Side-chain replacements in a minibinder against a histidine phosphatase family protein

The target was a histidine phosphatase family protein from Propionibacteriaceae.

Target sequence: MTRIALVRHGQTSWNAANRFQGSSDVELNDIGRDQARQGAAWLAESLPDAQWDSIRFSPLSRAAETGGIIGDALTIDAQGALPSLTERDWGLAEGLTFEECVERWPQMGEVDEFAARELIPGAEPPDLVIARGRYALSTLVYRFPDAQVIAVSHGTILRLAVNDLLGGQVGFVPNTGVIVLDAWHEDGELAVEFVKKSWDATLSSR

Starting binder sequence: MSEKKLRKLAKKLSEEMKALLKVVLIEVEEEDDDDEDDLSERIYLMQYVVPKKDKKQVKELLKILEEEKKKK

Folding the sequences together gives this model.
Amino acid sequence: MTRIALVRHGQTSWNAANRFQGSSDVELNDIGRDQARQGAAWLAESLPDAQWDSIRFSPLSRAAETGGIIGDALTIDAQGALPSLTERDWGLAEGLTFEECVERWPQMGEVDEFAARELIPGAEPPDLVIARGRYALSTLVYRFPDAQVIAVSHGTILRLAVNDLLGGQVGFVPNTGVIVLDAWHEDGELAVEFVKKSWDATLSSR
Amino acid sequence: MSEKKLRKLAKKLSEEMKALLKVVLIEVEEEDDDDEDDLSERIYLMQYVVPKKDKKQVKELLKILEEEKKKK
């Protein structure tokens, strides 16, 4: 069994401007760096007996810097990238606001916001995003048996993968929101159990 | 095993599985360039995340990788 703390990266200027980021390599802003320090403090306070064996992060700079700040604050020596943690590629929407997407693809304004995202041309299929997220978790379970690890990733991949595993118990993940799971392999399957999250209410917006 | 050879053997995989295999190959390259055991272990892990219909194809990939290792 592996305890995994899943963290969404801190705020970027594109988060503050409500722009789709995806595979675009947008950096943390100063608020995002403060959020990463607060995420580390939350982990230390909420899991005071945890001895973190590693921190792994998406190679996108916003996630990697969030991971570096947390790893350094918690004195985790084993840090590294895990490419399967990368955000959903948003195709032609990258750099656009939702409103700008509706101007280009008016059908997006005719459905709810989450359904509208599935109309974006060139967006990565959600089943692949789920599969990559599950593969990242299985990698951590295999590599860190009976251990505790932190994984820094992104809002959409965390929501899709965790909801697939838990049956839709997690809504919108805030910047440096933390989801703690216990994960293991059983009968050729990835199994998880929810432990806690760092925010009290499900967020229904971006 | 070269990326081209793996792509040829994986032609029958679903599009999502092909894309996942690309991510797997990137992760192997970034961590250990020449460890065939790492590639086999990474492909083995795909079994935990693919639909039942694709698990047979993952097992076929693993068999081919084992045979290539014995030829060396």

All structures and binding outcomes here were predicted by computer, and none was measured in an experiment.

The first variant, E31Q with L45F, left the binder a weaker one in the prediction. In the starting design, which was the first template, binder E31 on helix 2 formed a salt bridge with target R143, and L45 on helix 3 lay against target Y135, S138, T139 and Y142. The variant could not be placed reliably on the target. Glutamine removed the charge and phenylalanine added a rigid ring, either of which could have been responsible.

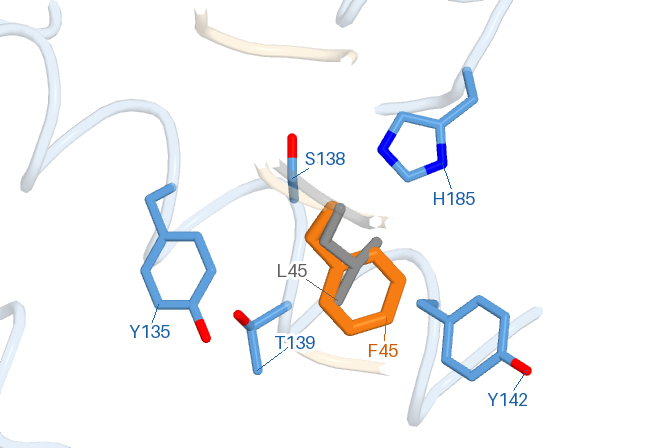
Binder L45F near target Y135, S138, T139 and Y142, with the old side chain in gray, the new one in orange and target residues in blue. Each close-up shows one of several predicted models, with close polar atoms joined by dashes; the text follows the consensus of the predictions, so the two can differ.

With L20N, V23A and K55Y in place, the modelled binder appeared to fall far short of the template, and its position became uncertain. On helix 2, L20 had rested against target A131, R132 and Y135, and V23 against S84 and R132. On helix 4, K55 had paired with target E189 and hydrogen-bonded to the backbone of G188. The variant gave up nonpolar surface and a charge together, so their costs could not be separated.

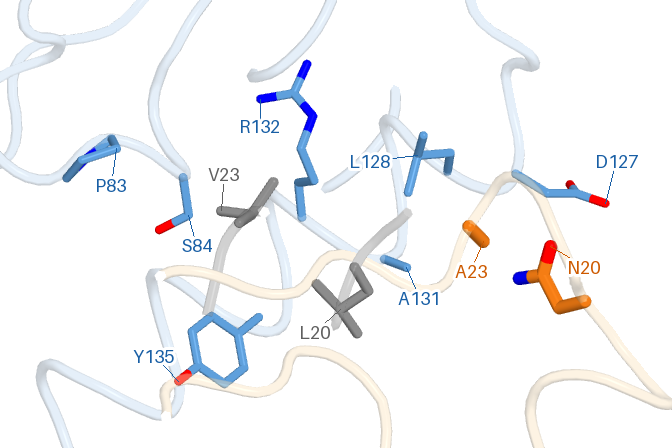
Binder L20N and V23A, laid onto the earlier design's pose, near target S84, A131, R132 and Y135.

E30Q with E41R probably improved binding, according to the model, and this variant became the template. Binder residue 30 on helix 2 only grazed target P83 before and after. On helix 3, R41 made less contact with target Y142 than the glutamate had, while L20 lost touch with target R132 and L45 with S138. The contacts did not explain the gain, although reducing the negative charge of this acidic stretch of the binder may have helped.

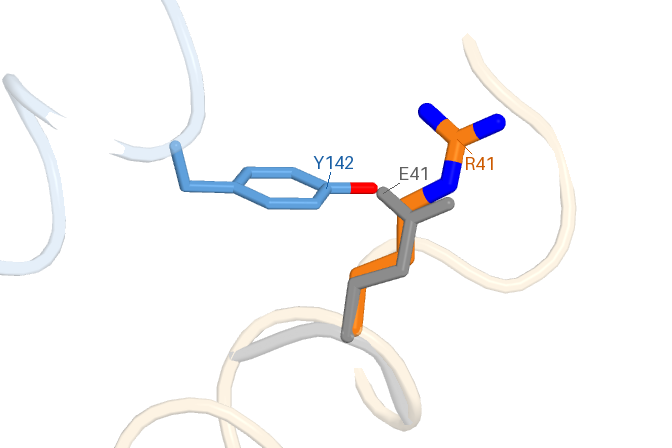
Binder E41R beside target Y142.

Against the new template, E27Q with Y48F likely lost on predicted binding. Binder E27 on helix 2 had hydrogen-bonded to both the side chain and the backbone of target S84. Glutamine kept only the side-chain bond and lay against target L82, P83 and Y135. On helix 3, F48 retained the tyrosine's contacts with target H185, G188 and E189, but its backbone bonded to R134 instead of L190. Binder L20 also came away from target Y135. The loss may have come from this general rearrangement.

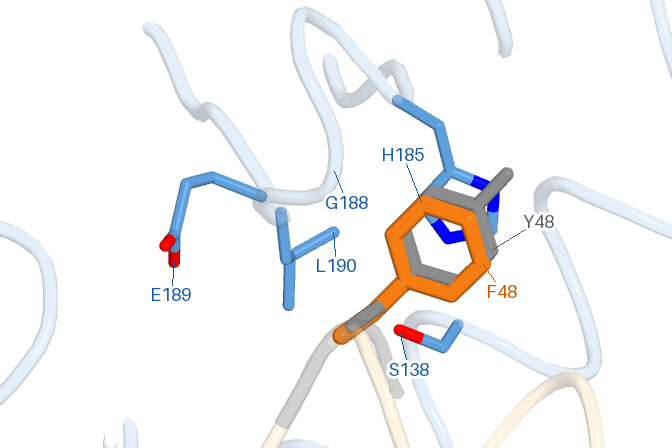
Binder Y48F near target H185, G188, E189 and L190.

E27K, R41M and L45W together left the binder much weaker by prediction, with no dependable placement. Lysine could not accept the hydrogen bonds that binder E27 had made with target S84, and tryptophan may have been too bulky for the site of L45 among target Y135, T139 and Y142. Binder R41 had only brushed target Y142, making its replacement a less obvious suspect.

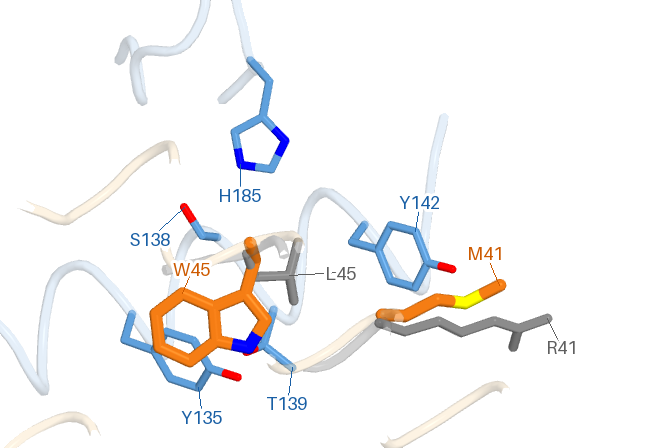
Binder L45W and R41M, laid onto the earlier design's pose, near target Y135, T139 and Y142.

With D35Y, R42W and Y48R in place, the binder appeared to underperform the template badly in the model, which found no convincing complex. Binder D35, in a loop, had made no lasting target contact. R42 on helix 3 had hydrogen-bonded to target Y135 and T139, though it sat near the like charge of R143. The ring of binder Y48 had covered target H185, G188 and E189. Crowding at 42 and loss of the ring at 48 were both plausible causes.

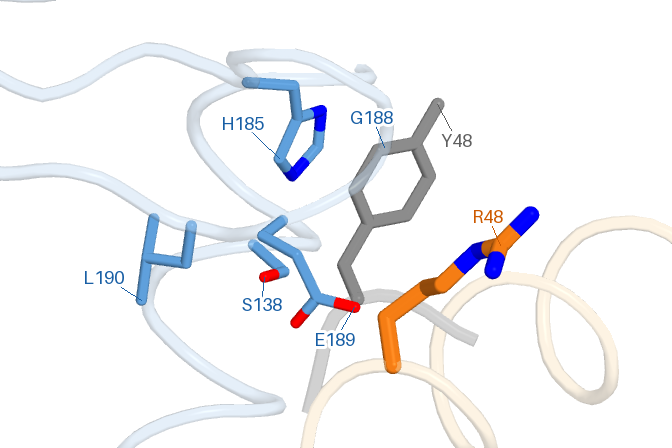
Binder Y48R near target H185, G188, E189 and L190.

E27Q with E31R probably impaired binding severely, and the predicted pose was unreliable. Binder E27 had been bonded to target S84, and E31 had paired with target R143. Since an earlier variant with Q27 had still docked, suspicion fell on R31, which would have exchanged attraction to R143 for repulsion. It was never tested alone.

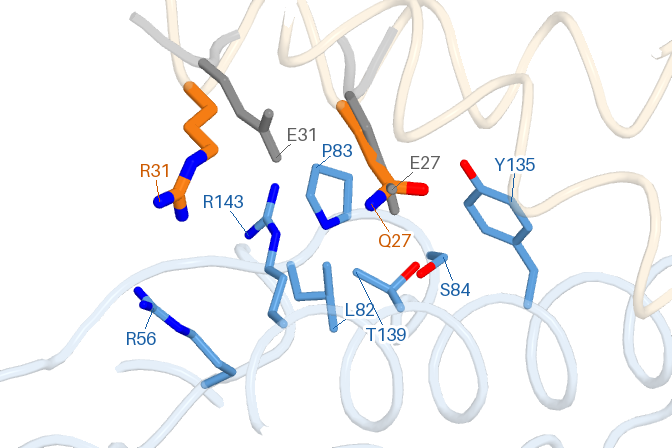
Binder E27Q and E31R near target P83, S84 and R143.

Against the template, V23S with V49E likely lost by a wide margin on computed binding, again without a settled pose. Binder V23 had contacted target S84 and R132, and V49 on helix 3 had contacted R134 and Y135. Glutamate might seem a good partner for R134, but an arginine also offers a hydrocarbon stem, and the valines may have been using that kind of surface.

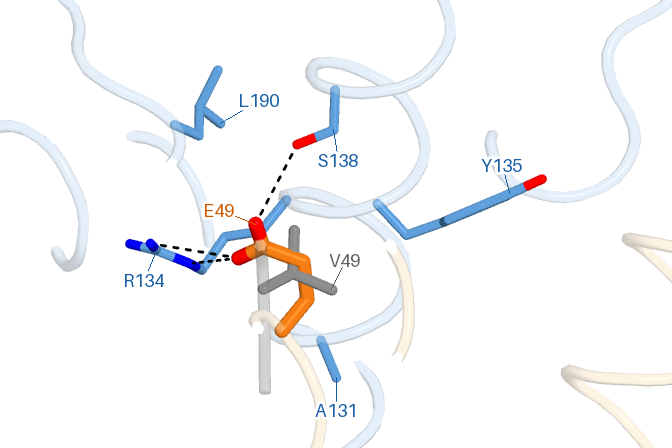
Binder V49E near target A131, R134 and Y135.

L20S with V23K left a far weaker predicted binder, whose location on the target was unclear. Binder L20 had covered target A131 and Y135, which a small polar serine would do poorly. Lysine at 23 would have brought a positive charge toward target R132, where valine had fitted. The result suggested that this face of helix 2 needed to stay nonpolar.

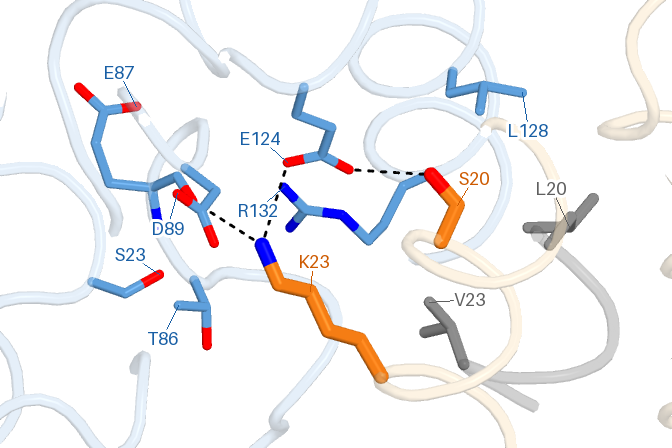
Binder V23K and L20S, with target residues including E124, L128 and R132.

With E16I, A19V and I26A in place, all on helix 2, the binder was predicted to outbind the template by a wide margin, and the variant was carried forward. Binder E16 had only skimmed the acidic target D127 and its neighbor L128, whereas isoleucine settled against L128 and A131. V19 kept the alanine's contact with target L128 and also reached R132. A26 met target P83, which the larger isoleucine had not steadily done.

Elsewhere, binder E15 gained contact with target L128 and Q30 bonded to the backbone of A81. Binder E27 drew back somewhat from target S84 and L45 from T139, and K55 lost its bond to G188. Better nonpolar coverage of target L128 and a closer approach to P83 plausibly outweighed these losses, but no single replacement could be credited.

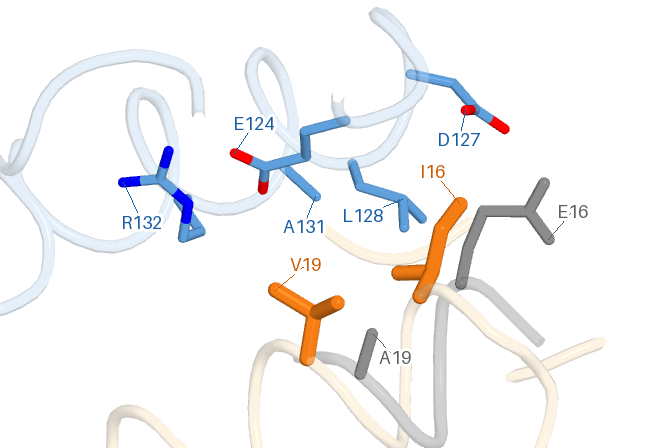
Binder A19V and E16I near target D127, L128, A131 and R132.

E15P with R42M probably improved modelled binding, and the variant became the next template. On helix 2, P15 touched target L128 as the glutamate had. M42 kept the backbone hydrogen bond to target Y135 and lay against Y142 and R143, where arginine had set one positive charge near another. Relief of that repulsion by a flexible, nonpolar chain was a reasonable explanation, although proline may have contributed. The gain came despite lost contacts between binder Q30 and target P83, and between the Y48 backbone and target R134.

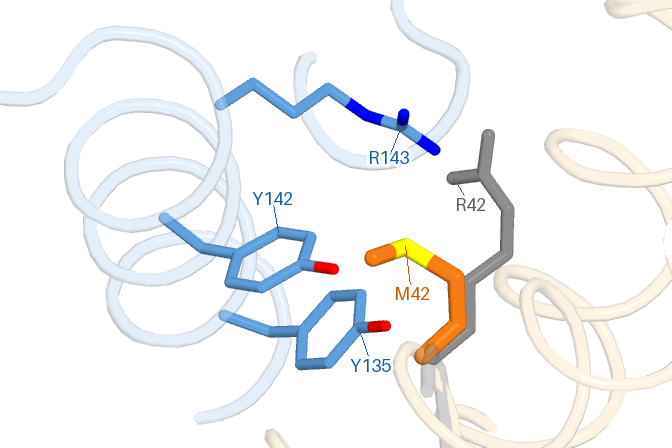
Binder R42M near target Y135, Y142 and R143.

Against this template, Q30M with Y48E likely lost on binding in the prediction. Binder M30 touched target A81 and P83 but lacked the glutamine's hydrogen bond to the A81 backbone. E48 kept the tyrosine's neighbors and added hydrogen bonds to target S138 and H185, while binder I16 lost contact with target A131. The new bonds may not have repaid the cost of taking a carboxylate out of water and placing it near target E189.

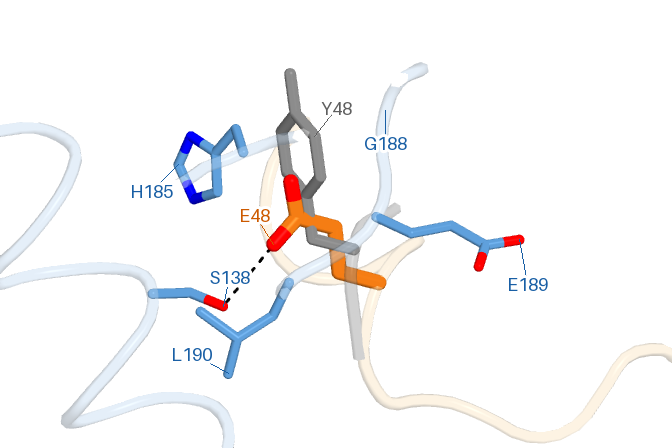
Binder Y48E near target S138, H185, G188 and E189.

E27A, L45I and K55Y left the binder much weaker in the model, with no trustworthy pose. Alanine removed the group that had bonded binder E27 to target S84, and tyrosine removed the charge that had paired K55 with target E189. Isoleucine, branched close to the backbone, may also have fitted against target Y135 and Y142 less well than L45. Any of these could have mattered.

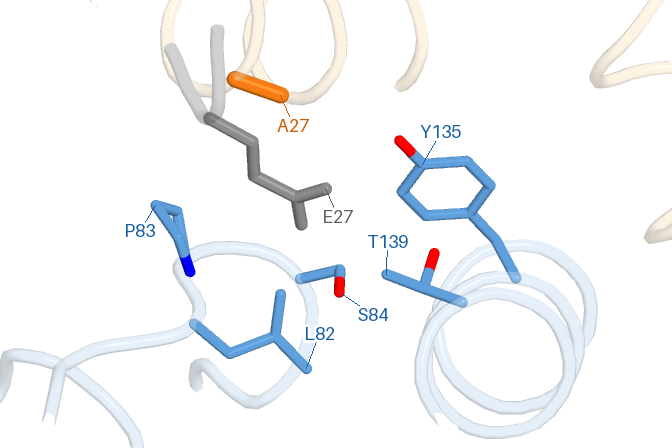
Binder E27A near target L82, P83 and S84.

With E27Q and Y48F in place again, the binder appeared to match the current template in predicted binding, and the template was kept. Binder Q27 stayed against target L82 and P83 but made no hydrogen bonds to S84. F48 kept the ring's contacts and gained a backbone bond to target L190, and binder E31 regained its salt bridge with target R143. The same pair had been harmful earlier, so its cost evidently depended on the rest of the binder.

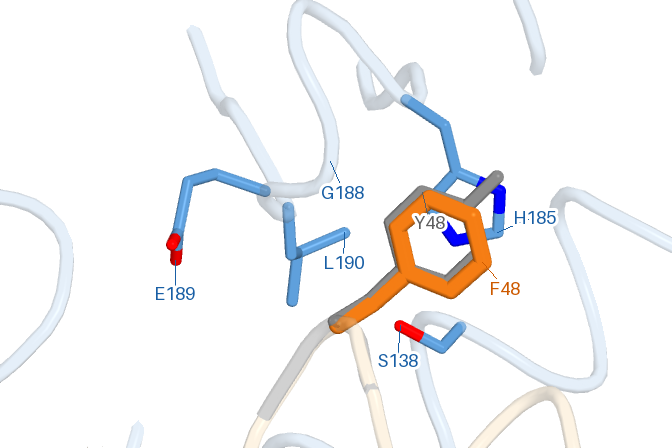
Binder Y48F beside target H185, G188, E189 and L190.

V24I with R41K probably made little difference to computed binding and was not retained. Both replacements were conservative: on helix 2, binder I24 touched target Y135 as valine had, and K41 lay against target Y142 as arginine had. Binder V23 lost contact with target Y135, and E27 exchanged its hydrogen bonds to target S84 for a salt bridge with R143, apparently at no net cost.

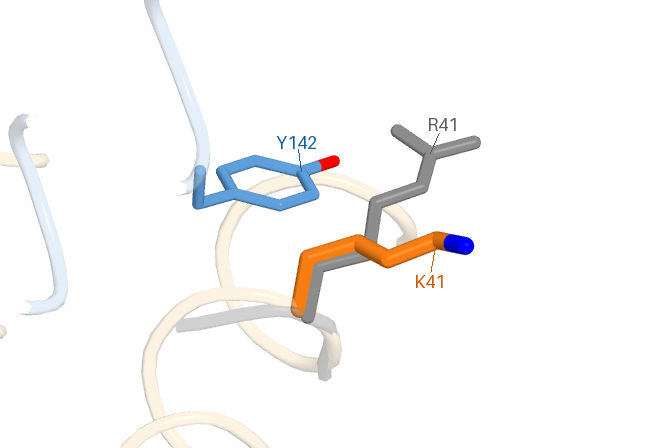
Binder R41K beside target Y142.

Against the template, I16V, E27D and D38E likely tied on predicted binding, and they were not adopted. Binder V16 held target L128 but no longer reached A131. The shorter D27 stayed by target P83, left L82 and S84, and paired with R143. On helix 3, E38 preserved the aspartate's salt bridge with R143, while binder Q30 shifted its packing from target A81 to P83. These exchanges seemed to balance.

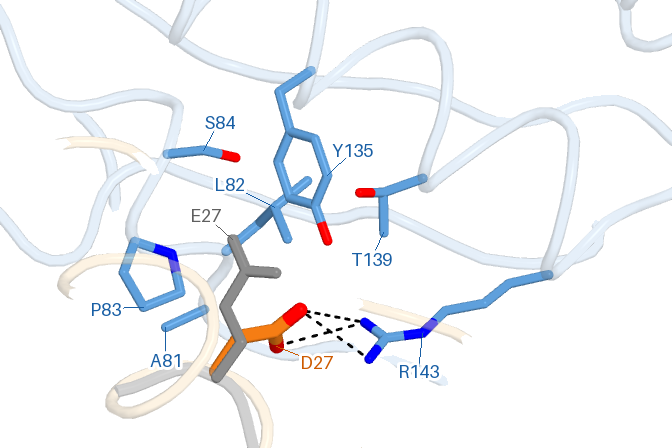
Binder E27D near target L82, P83, S84 and R143.

The best design therefore carried E15P, E16I, A19V, I26A, E30Q, E41R and R42M. Its interface was modelled with confidence, and it was predicted to bind far better than the starting design.

Final binder sequence: MSEKKLRKLAKKLSPIMKVLLKVVLAEVEQEDDDDEDDLSRMIYLMQYVVPKKDKKQVKELLKILEEEKKKK

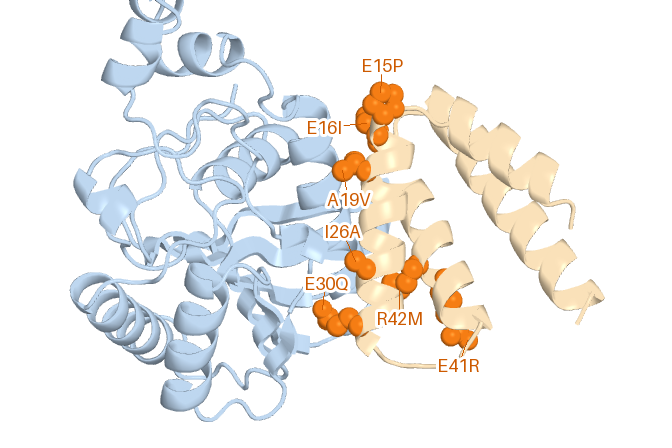
The final complex, with the target in pale blue, the binder in pale orange and side chains that differ from the start as orange spheres.

The predictions favored a nonpolar face on binder helix 2, with I16, V19, L20, V23 and V24 covering target L128, A131, R132 and Y135, and P15 also touching L128. Beside target A81 to S84, they favored a small residue at 26 and hydrogen-bonding side chains at 27 and 30, although the bonds from 27 to S84 were dispensable in the best design. On helix 3, the favored set was methionine at 42, leucine at 45 and valine at 49 around target Y135 and Y142, arginine or lysine at 41, and an aromatic ring at 48 against target H185, G188 and E189. Complementary charges completed the interface, with an acid at binder 38 facing target R143 and K55 facing target E189.

The predictions disfavored variants with polar or smaller residues at binder 20 and 23, a charge at 48 or 49, aromatic bulk at 42 or 45, tyrosine at 55, or a positive charge at 27 or 31. Because every variant combined replacements, these preferences remained inferences about individual positions.